# Changes to a nanobody against a bacterial antitoxin

The target is a bacterial antitoxin: MAEVTIKIPDDIKDILGEINEMIYVEAVKEIARKKITYVQRRLKEMRKKIAIYEAKYGKSYGEFSQNVPDTLKGHDDWIEWSYLVDIADELAKKIEKLRFLIG

The starting nanobody, numbered sequentially along its chain: EVQLVESGGGLVQPGGSLRLSCAASGYTVSTNINGWYRQAPGKGREFVAAINRRGTTLYADSVKGRFTISRDNSKNTVYLQMNSLRAEDTAVYYCAAFVPYPEPRFYWGQGTQVTVSS

Structure prediction before any mutation:
């Protein structure tokens, strides 16, 4: 059993002290479930933008990065596509962590 | 607000070196993408170099092996080390940042002149 310390408002402190400790765990899980839905929507949006680049160049980001066209548009697209891939990866990892928290 | 302030431009002889600096504020260099562009008189804007969040770099073919982009996250500053300069490197150099939130947008500095002449 691990202990976690949280800061809570003084005006609800006494009430929380009278409640079963497991309610805090269930509250965290409920927040995590709502958060997963939001993060999944954001991830879908990022993947949609990535798919536009994949269609434009007919290749994955990894393949594109190995031989970026030496043009202004190619370089600008690399910049945006690079960022989208990084954000999608971070969101996917966040979903994994939130699913772990729920059990 | 995002601000980019370039410095380090000047007049240099062919084969010489310059180091450009870009002091950034209003965003964090390490969590965004930064780059350098240039524009010579009578020509369109040209990509020079970029560095992404993971530190991966991309260079225009015309500058590979001569220019190095880097950053100092503790100073929130981006650099362009320019070696073996040529007359064709003469241009106004612009620091750029790609900041995708809330809406994808490039931000630009006001530019610094680099002149390579005998």
């Amino acid at each position: 059993m691990a202990e976690v310390t949280i800061k809570i408002p003084d005006d609800i402190k006494d009430i929380l002290g009278e409640i079963n400790e497991m309610i805090y765990v269930e509250a965290v899980k409920e927040i995590a479930r709502k958060k997963i839905t939001y993060v999944q929507r954001r991830l879908k949006e990022m993947r949609k933008k990535i798919a536009i680049y994949e269609a434009k160049y007919g290749k994955s980001y990894g393949e594109f990065s190995q031989n970026v066209p030496d043009t202004l548009k190619g370089h600008d697209d690399w910049i945006e596509w690079s960022y989208l891939v990084d954000i999608a990866d971070e969101l996917a990892k966040k979903i994994e962590k939130l699913r772990f928290l729920i059990g | 607000e995002v601000q980019l302030v370039e410095s380090g431009g000047g007049l240099v002889q062919p084969g010489g070196s310059l180091r450009l600096s870009c002091a950034a504020s209003g965003y964090t260099v390490s969590t965004n993408i930064n780059g350098w562009y240039r524009q010579a008189p009578g020509k369109g804007r040209e990509f020079v170099a970029a560095i992404n969040r993971r530190g991966t770099t991309l260079y225009a073919d015309s500058v590979k092996g001569r220019f190095t982009i880097s950053r100092d996250n503790s100073k929130n500053t981006v650099y362009l080390q320019m070696n073996s300069l040529r007359a064709e490197d003469t241009a106004v150099y612009y620091c750029a940042a790609f900041v995708p939130y809330p809406e994808p947008r490039f931000y630009w500095g006001q530019g610094t002149q680099v002149t390579v002449s005998s």

All structures and binding effects here are computed, and only experiments could confirm them.

1. Predicted binding with I33V holds. In the binder's CDR1, Ile33 lies against the target's Ile79 and Tyr83, and valine reaches both despite being a carbon shorter, which probably explains the tolerance. The starting sequence remains the working design.

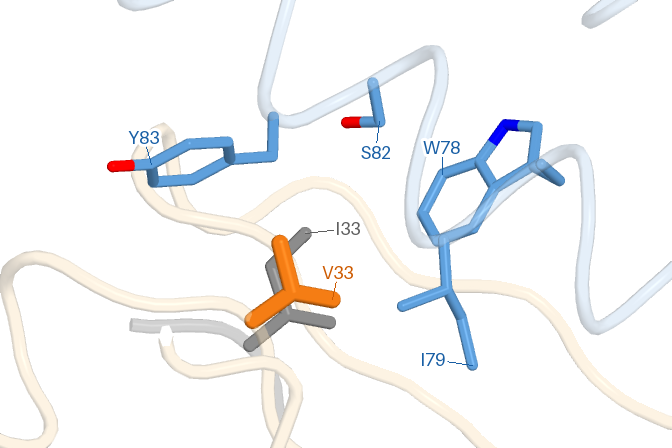
I33V beside target Trp78, Ile79, Ser82 and Tyr83, with the old side chain gray, the new one orange and target residues blue. Only one of the repeated predictions is pictured each time, with dashes for its possible hydrogen bonds; the description keeps to bonds found in a majority of the models.

2. Following F98D/Y101A, computed affinity decreases relative to the working design. Both positions are in CDR3: Phe98 covers the target's Ile79, Glu80 and Tyr83, while Tyr101 touches that same tyrosine and hydrogen-bonds to target Arg42. The variant cannot be placed reliably, so its contacts are unknown. Losing aromatic surface and bringing a carboxylate near Glu80 could both hurt, and neither change is kept.

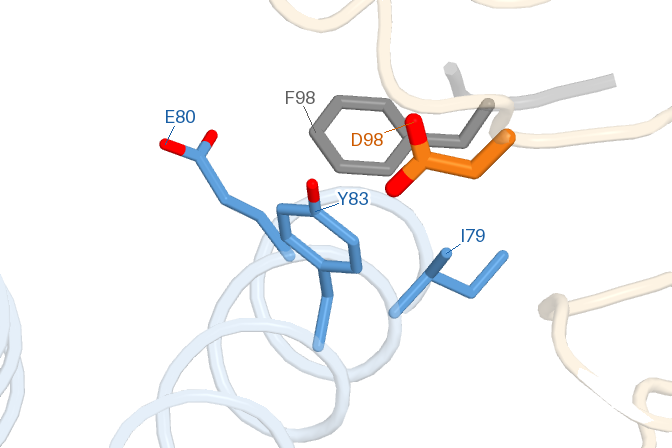
F98D with target Ile79, Glu80 and Tyr83.

3. I33Y/L58I against the working design: a large predicted advantage to the working design. Besides altering the contact from binder Ile33, this replaces CDR2's Leu58, which nestles among the target's Val68, His75 and Trp78. No dependable binding mode emerges. Tyrosine may be too bulky, or the β-branched isoleucine may fit poorly, but the pair does not tell us which.

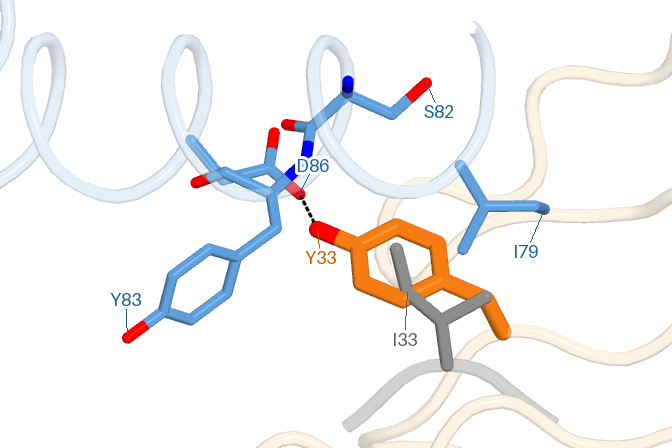
I33Y near target Ile79, Ser82, Tyr83 and Asp86.

4. Given P104L, modelled binding stays level. Neither proline nor leucine makes a persistent target contact from this CDR3 position. Binder Tyr101 slips off the target's Tyr83 at no apparent cost, and the proline stays.

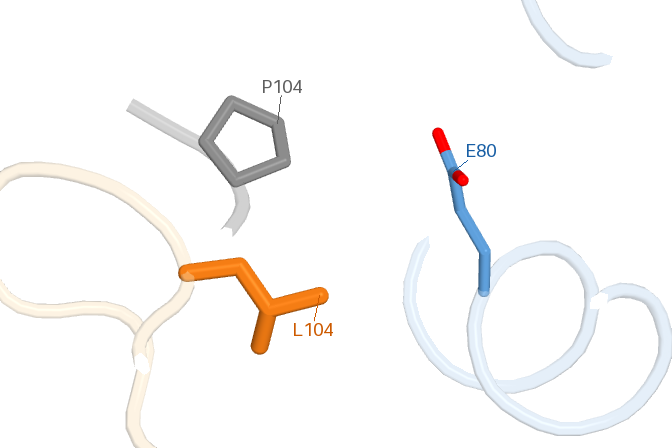
P104L with target Glu80.

5. For this binder, N52D is predicted to hinder binding. Asn52 in CDR2 rests against the target's Trp78 and hydrogen-bonds to its Ser82. Aspartate has nearly the same shape, yet leaves the complex poorly defined. The likely trouble is the loss of the amide donor, or a new negative charge facing an already acidic helix. Asparagine is retained.

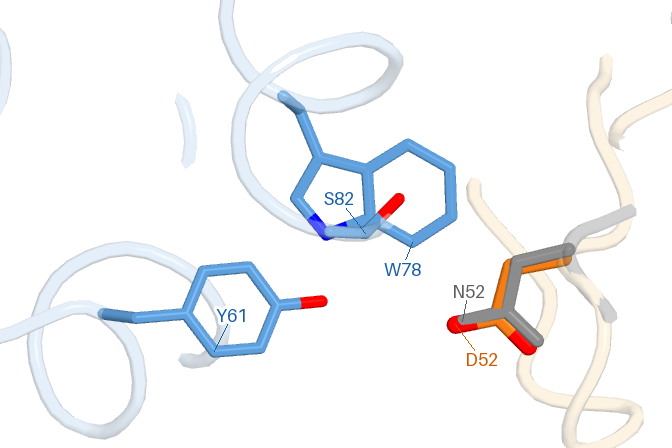
N52D among target Tyr61, Trp78 and Ser82.

6. Binding with R54K is expected to hold. Arg54 in CDR2 forms salt bridges to the target's Asp86 and Asp89, whereas lysine pairs only with Asp86. The bridge to Asp89 therefore looks dispensable, but with nothing gained the working design keeps arginine.

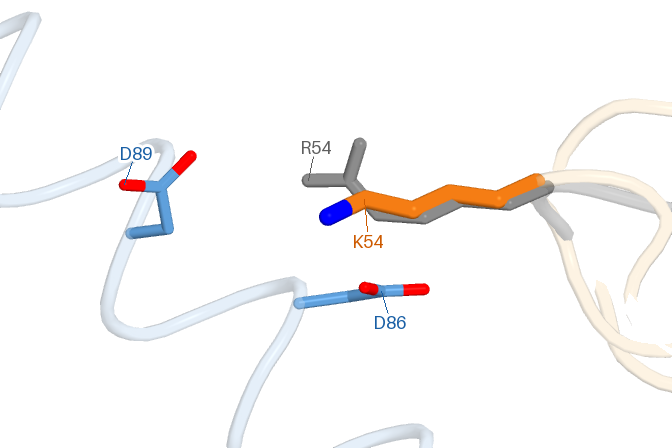
R54K with target Asp86 and Asp89.

7. After R54S/L58Y, predicted affinity decreases sharply from that of the working design. Serine cannot make the arginine's salt bridges, and tyrosine needs more room than leucine beside the target's Val68, His75 and Trp78. Either could be responsible, and there is no trustworthy model of the complex to consult. Both changes are discarded.

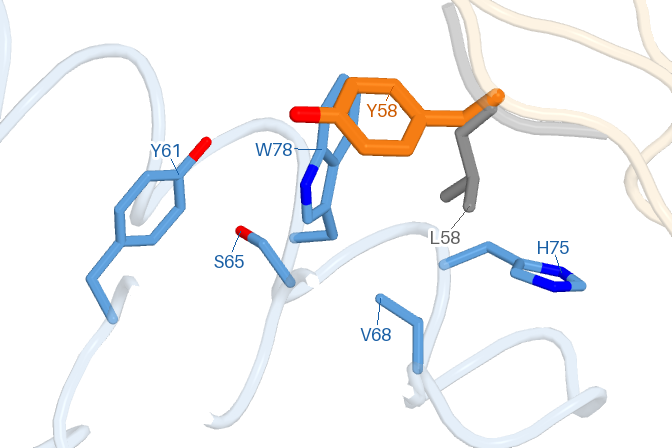
L58Y, with the variant laid onto the earlier design's pose, near target Tyr61, Ser65, Val68, His75 and Trp78.

8. F98Y/P100V against the working design: the computed advantage goes to the variant. In CDR3, Tyr98 covers the target's Ile79, Glu80 and Tyr83 as phenylalanine does, and Val100 takes over proline's contact with Tyr83. Binder Arg53 and Tyr101 lose touch with that tyrosine, and Tyr101 also gives up its hydrogen bond to target Arg42. These contacts do not explain the gain, nor can either change claim it alone. Both enter the working design.

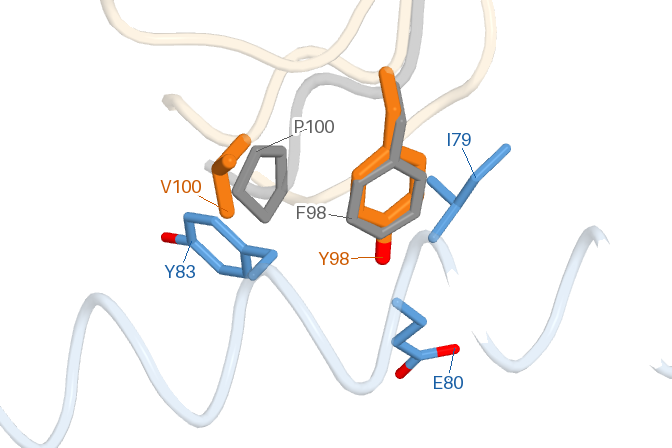
F98Y/P100V beside target Ile79, Glu80 and Tyr83.

9. Given R53I/Y98L, predicted binding drops. CDR2's Arg53 forms a salt bridge with the target's Glu90, while isoleucine merely grazes its Asp86. Binder Leu98 still meets target Ile79 and Tyr83 but no longer Glu80. The missing charge pair and the smaller side chain at 98 are both plausible costs, and the working design stands.

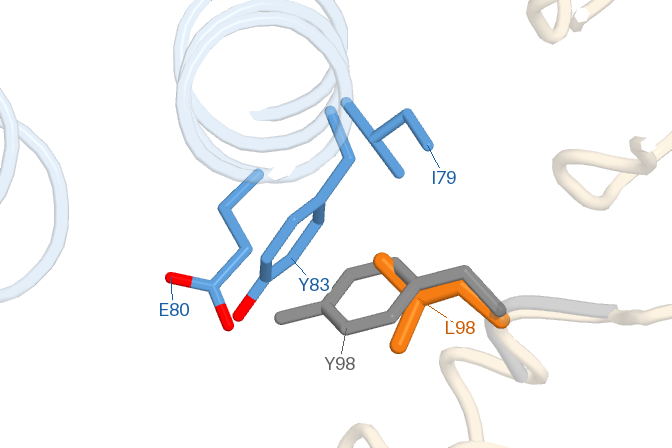
Y98L with target Ile79, Glu80 and Tyr83.

10. For this binder, A50L/F106Y hinders modelled binding. Locally it looks attractive: both positions keep their contact with target Ile79, CDR2's Leu50 also reaches target Trp78, and CDR3's Tyr106 hydrogen-bonds to target Asp76. Binder Asn52 even gains a hydrogen bond to target Tyr61. However, framework Tyr37 lets go of the target's Leu72 and Asp76, and binder Ile33 leaves target Tyr83. The larger side chains may shift how the nanobody sits, and neither is adopted.

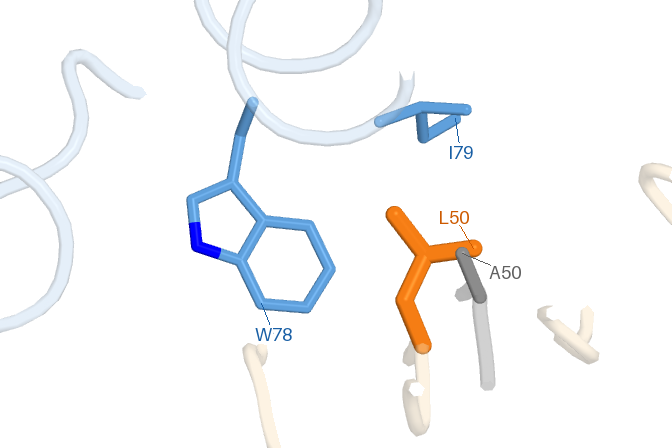
A50L beside target Trp78 and Ile79.

11. Computed binding with N52F/Y98F worsens greatly, and the variant finds no well-defined position on the target. Phe98 is already accommodated in the starting binder, so suspicion falls on Phe52, which is bulky and cannot hydrogen-bond to target Ser82. The pair does not prove that, and both changes are left behind.

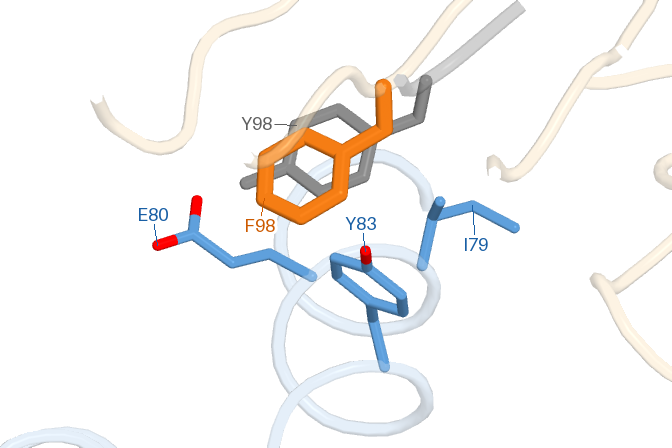
Y98F near target Ile79, Glu80 and Tyr83.

12. Following F106W, predicted affinity is maintained at the working design's level. Tryptophan leans on the target's Ile79 just as phenylalanine does. This CDR3 site seems to have room for the larger ring but little use for it, so Phe106 stays.

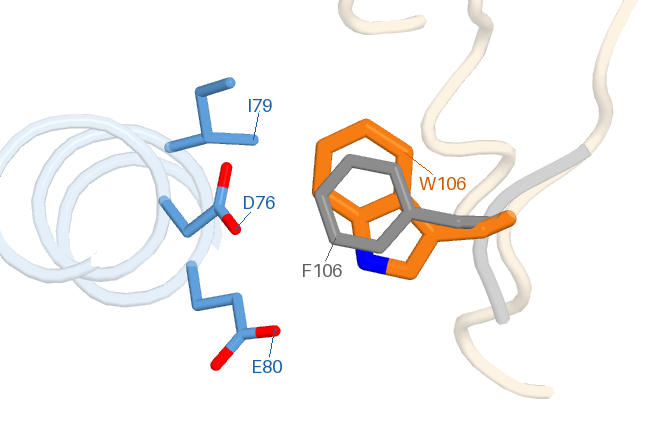
F106W with target Asp76, Ile79 and Glu80.

13. R54S/V100P against the working design: the prediction favors the working design. Ser54 only brushes the target's Asp86, the salt bridges at this position disappear, and binder Asn52 loses its hydrogen bond to target Ser82. Pro100 still meets target Tyr83, and binder Tyr101 regains its bond to target Arg42. Since lysine is tolerated at 54, the lost charge is a reasonable explanation, although the return to proline may contribute. Neither change is carried forward.

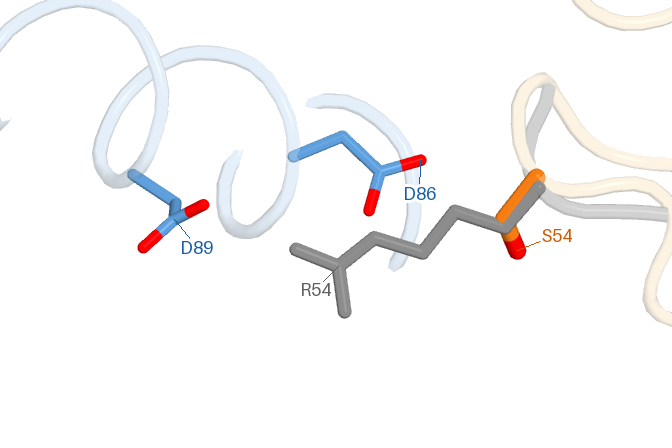
R54S near target Asp86 and Asp89.

14. Given N52Y, modelled binding drops steeply, and here a single change is responsible. The bound geometry is too uncertain to interpret, but a ring probably cannot fit where the small amide sits by the target's Trp78 and Ser82. Together with the aspartate and phenylalanine variants, this suggests that both size and hydrogen-bonding chemistry matter. The binder keeps Asn52.

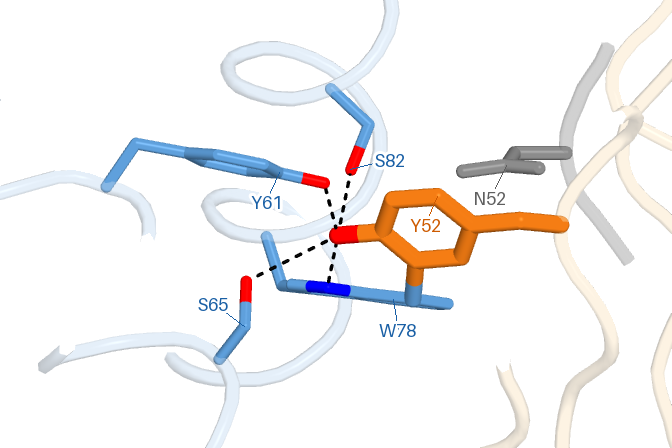
N52Y among target Tyr61, Ser65, Trp78 and Ser82.

15. For this binder, V100F is predicted to help binding greatly. Valine touches only the target's Tyr83, whereas phenylalanine extends to Ile87, one helical turn along, plausibly burying more hydrophobic surface. The rest of the interface adjusts: binder Ile33, Asn52 and Arg53 pick up target Ser82, Tyr61 and Asp86, respectively. Meanwhile binder Tyr37 releases target Leu72 and Asp76, and binder Ala50 leaves target Ile79. Phe100 joins the working design.

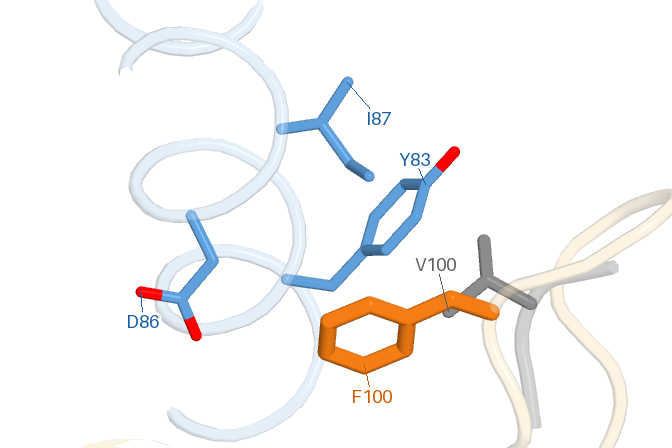
V100F, with the old binder laid onto the new pose, beside target Tyr83, Asp86 and Ile87.

16. Predicted binding with I33V/F100N worsens. Asn100 keeps the target's Tyr83 but loses Ile87, and Val33 falls short of target Ser82. Binder Tyr98 also loses a hydrogen bond to target Glu80, and binder Tyr101 a contact with Ile87. The earlier contacts of binder Tyr37 and Ala50 return without making up the difference. Because I33V alone is neutral in the starting design, removing the ring is the likelier cause. Neither change is kept.

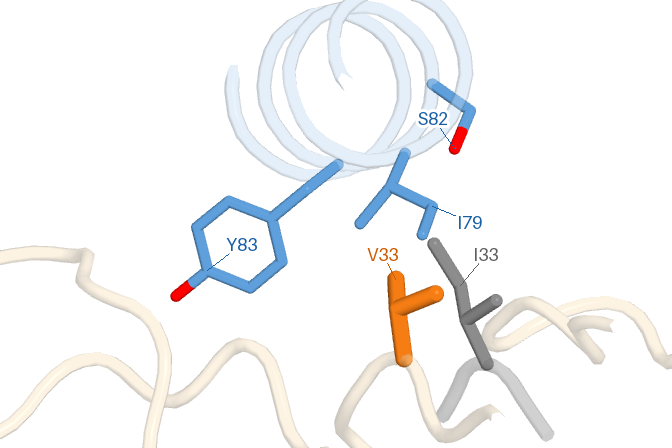
I33V with target Ile79, Ser82 and Tyr83.

The best design overall is variant 15, which differs from the start by F98Y/P100F and is predicted to bind far better, with a confidently modelled interface: EVQLVESGGGLVQPGGSLRLSCAASGYTVSTNINGWYRQAPGKGREFVAAINRRGTTLYADSVKGRFTISRDNSKNTVYLQMNSLRAEDTAVYYCAAYVFYPEPRFYWGQGTQVTVSS

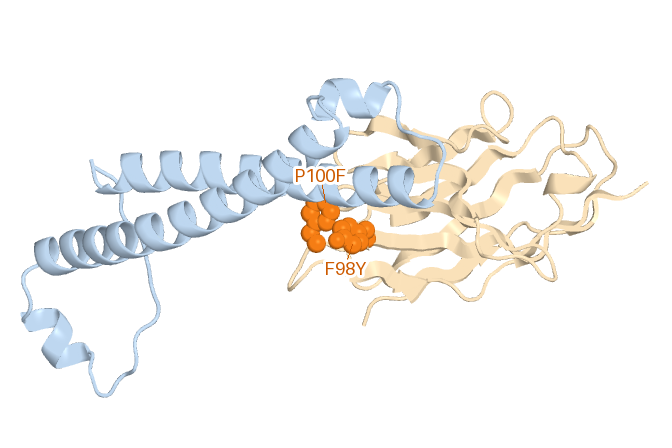
The final complex, with the target pale blue, the binder pale orange and the side chains changed by F98Y/P100F as orange spheres.

The predictions favor a binder that covers the target's helical stripe of Ile79, Tyr83 and Ile87 with hydrophobic and aromatic side chains. The clearest preference is for phenylalanine at binder position 100, large enough to span Tyr83 and Ile87. Around it, the binder uses an aromatic ring at 98, isoleucine or valine at 33, and phenylalanine or tryptophan at 106. In the final model, binder Tyr98 and Tyr101 also hydrogen-bond to the target's Glu80 and Glu90, respectively.

In CDR2, the predictions favor a small neutral amide at 52, bonding to the target's Tyr61 and Ser82. They also point to positive charges at 53 and 54, facing target Glu90 and Asp86, and to leucine at 58 against target Val68, His75 and Trp78, although that evidence comes mostly from paired changes. They argue against an acid or a ring at 52 and, less directly, against extra bulk at 33, 50 or 58 and small polar residues at 98 or 100.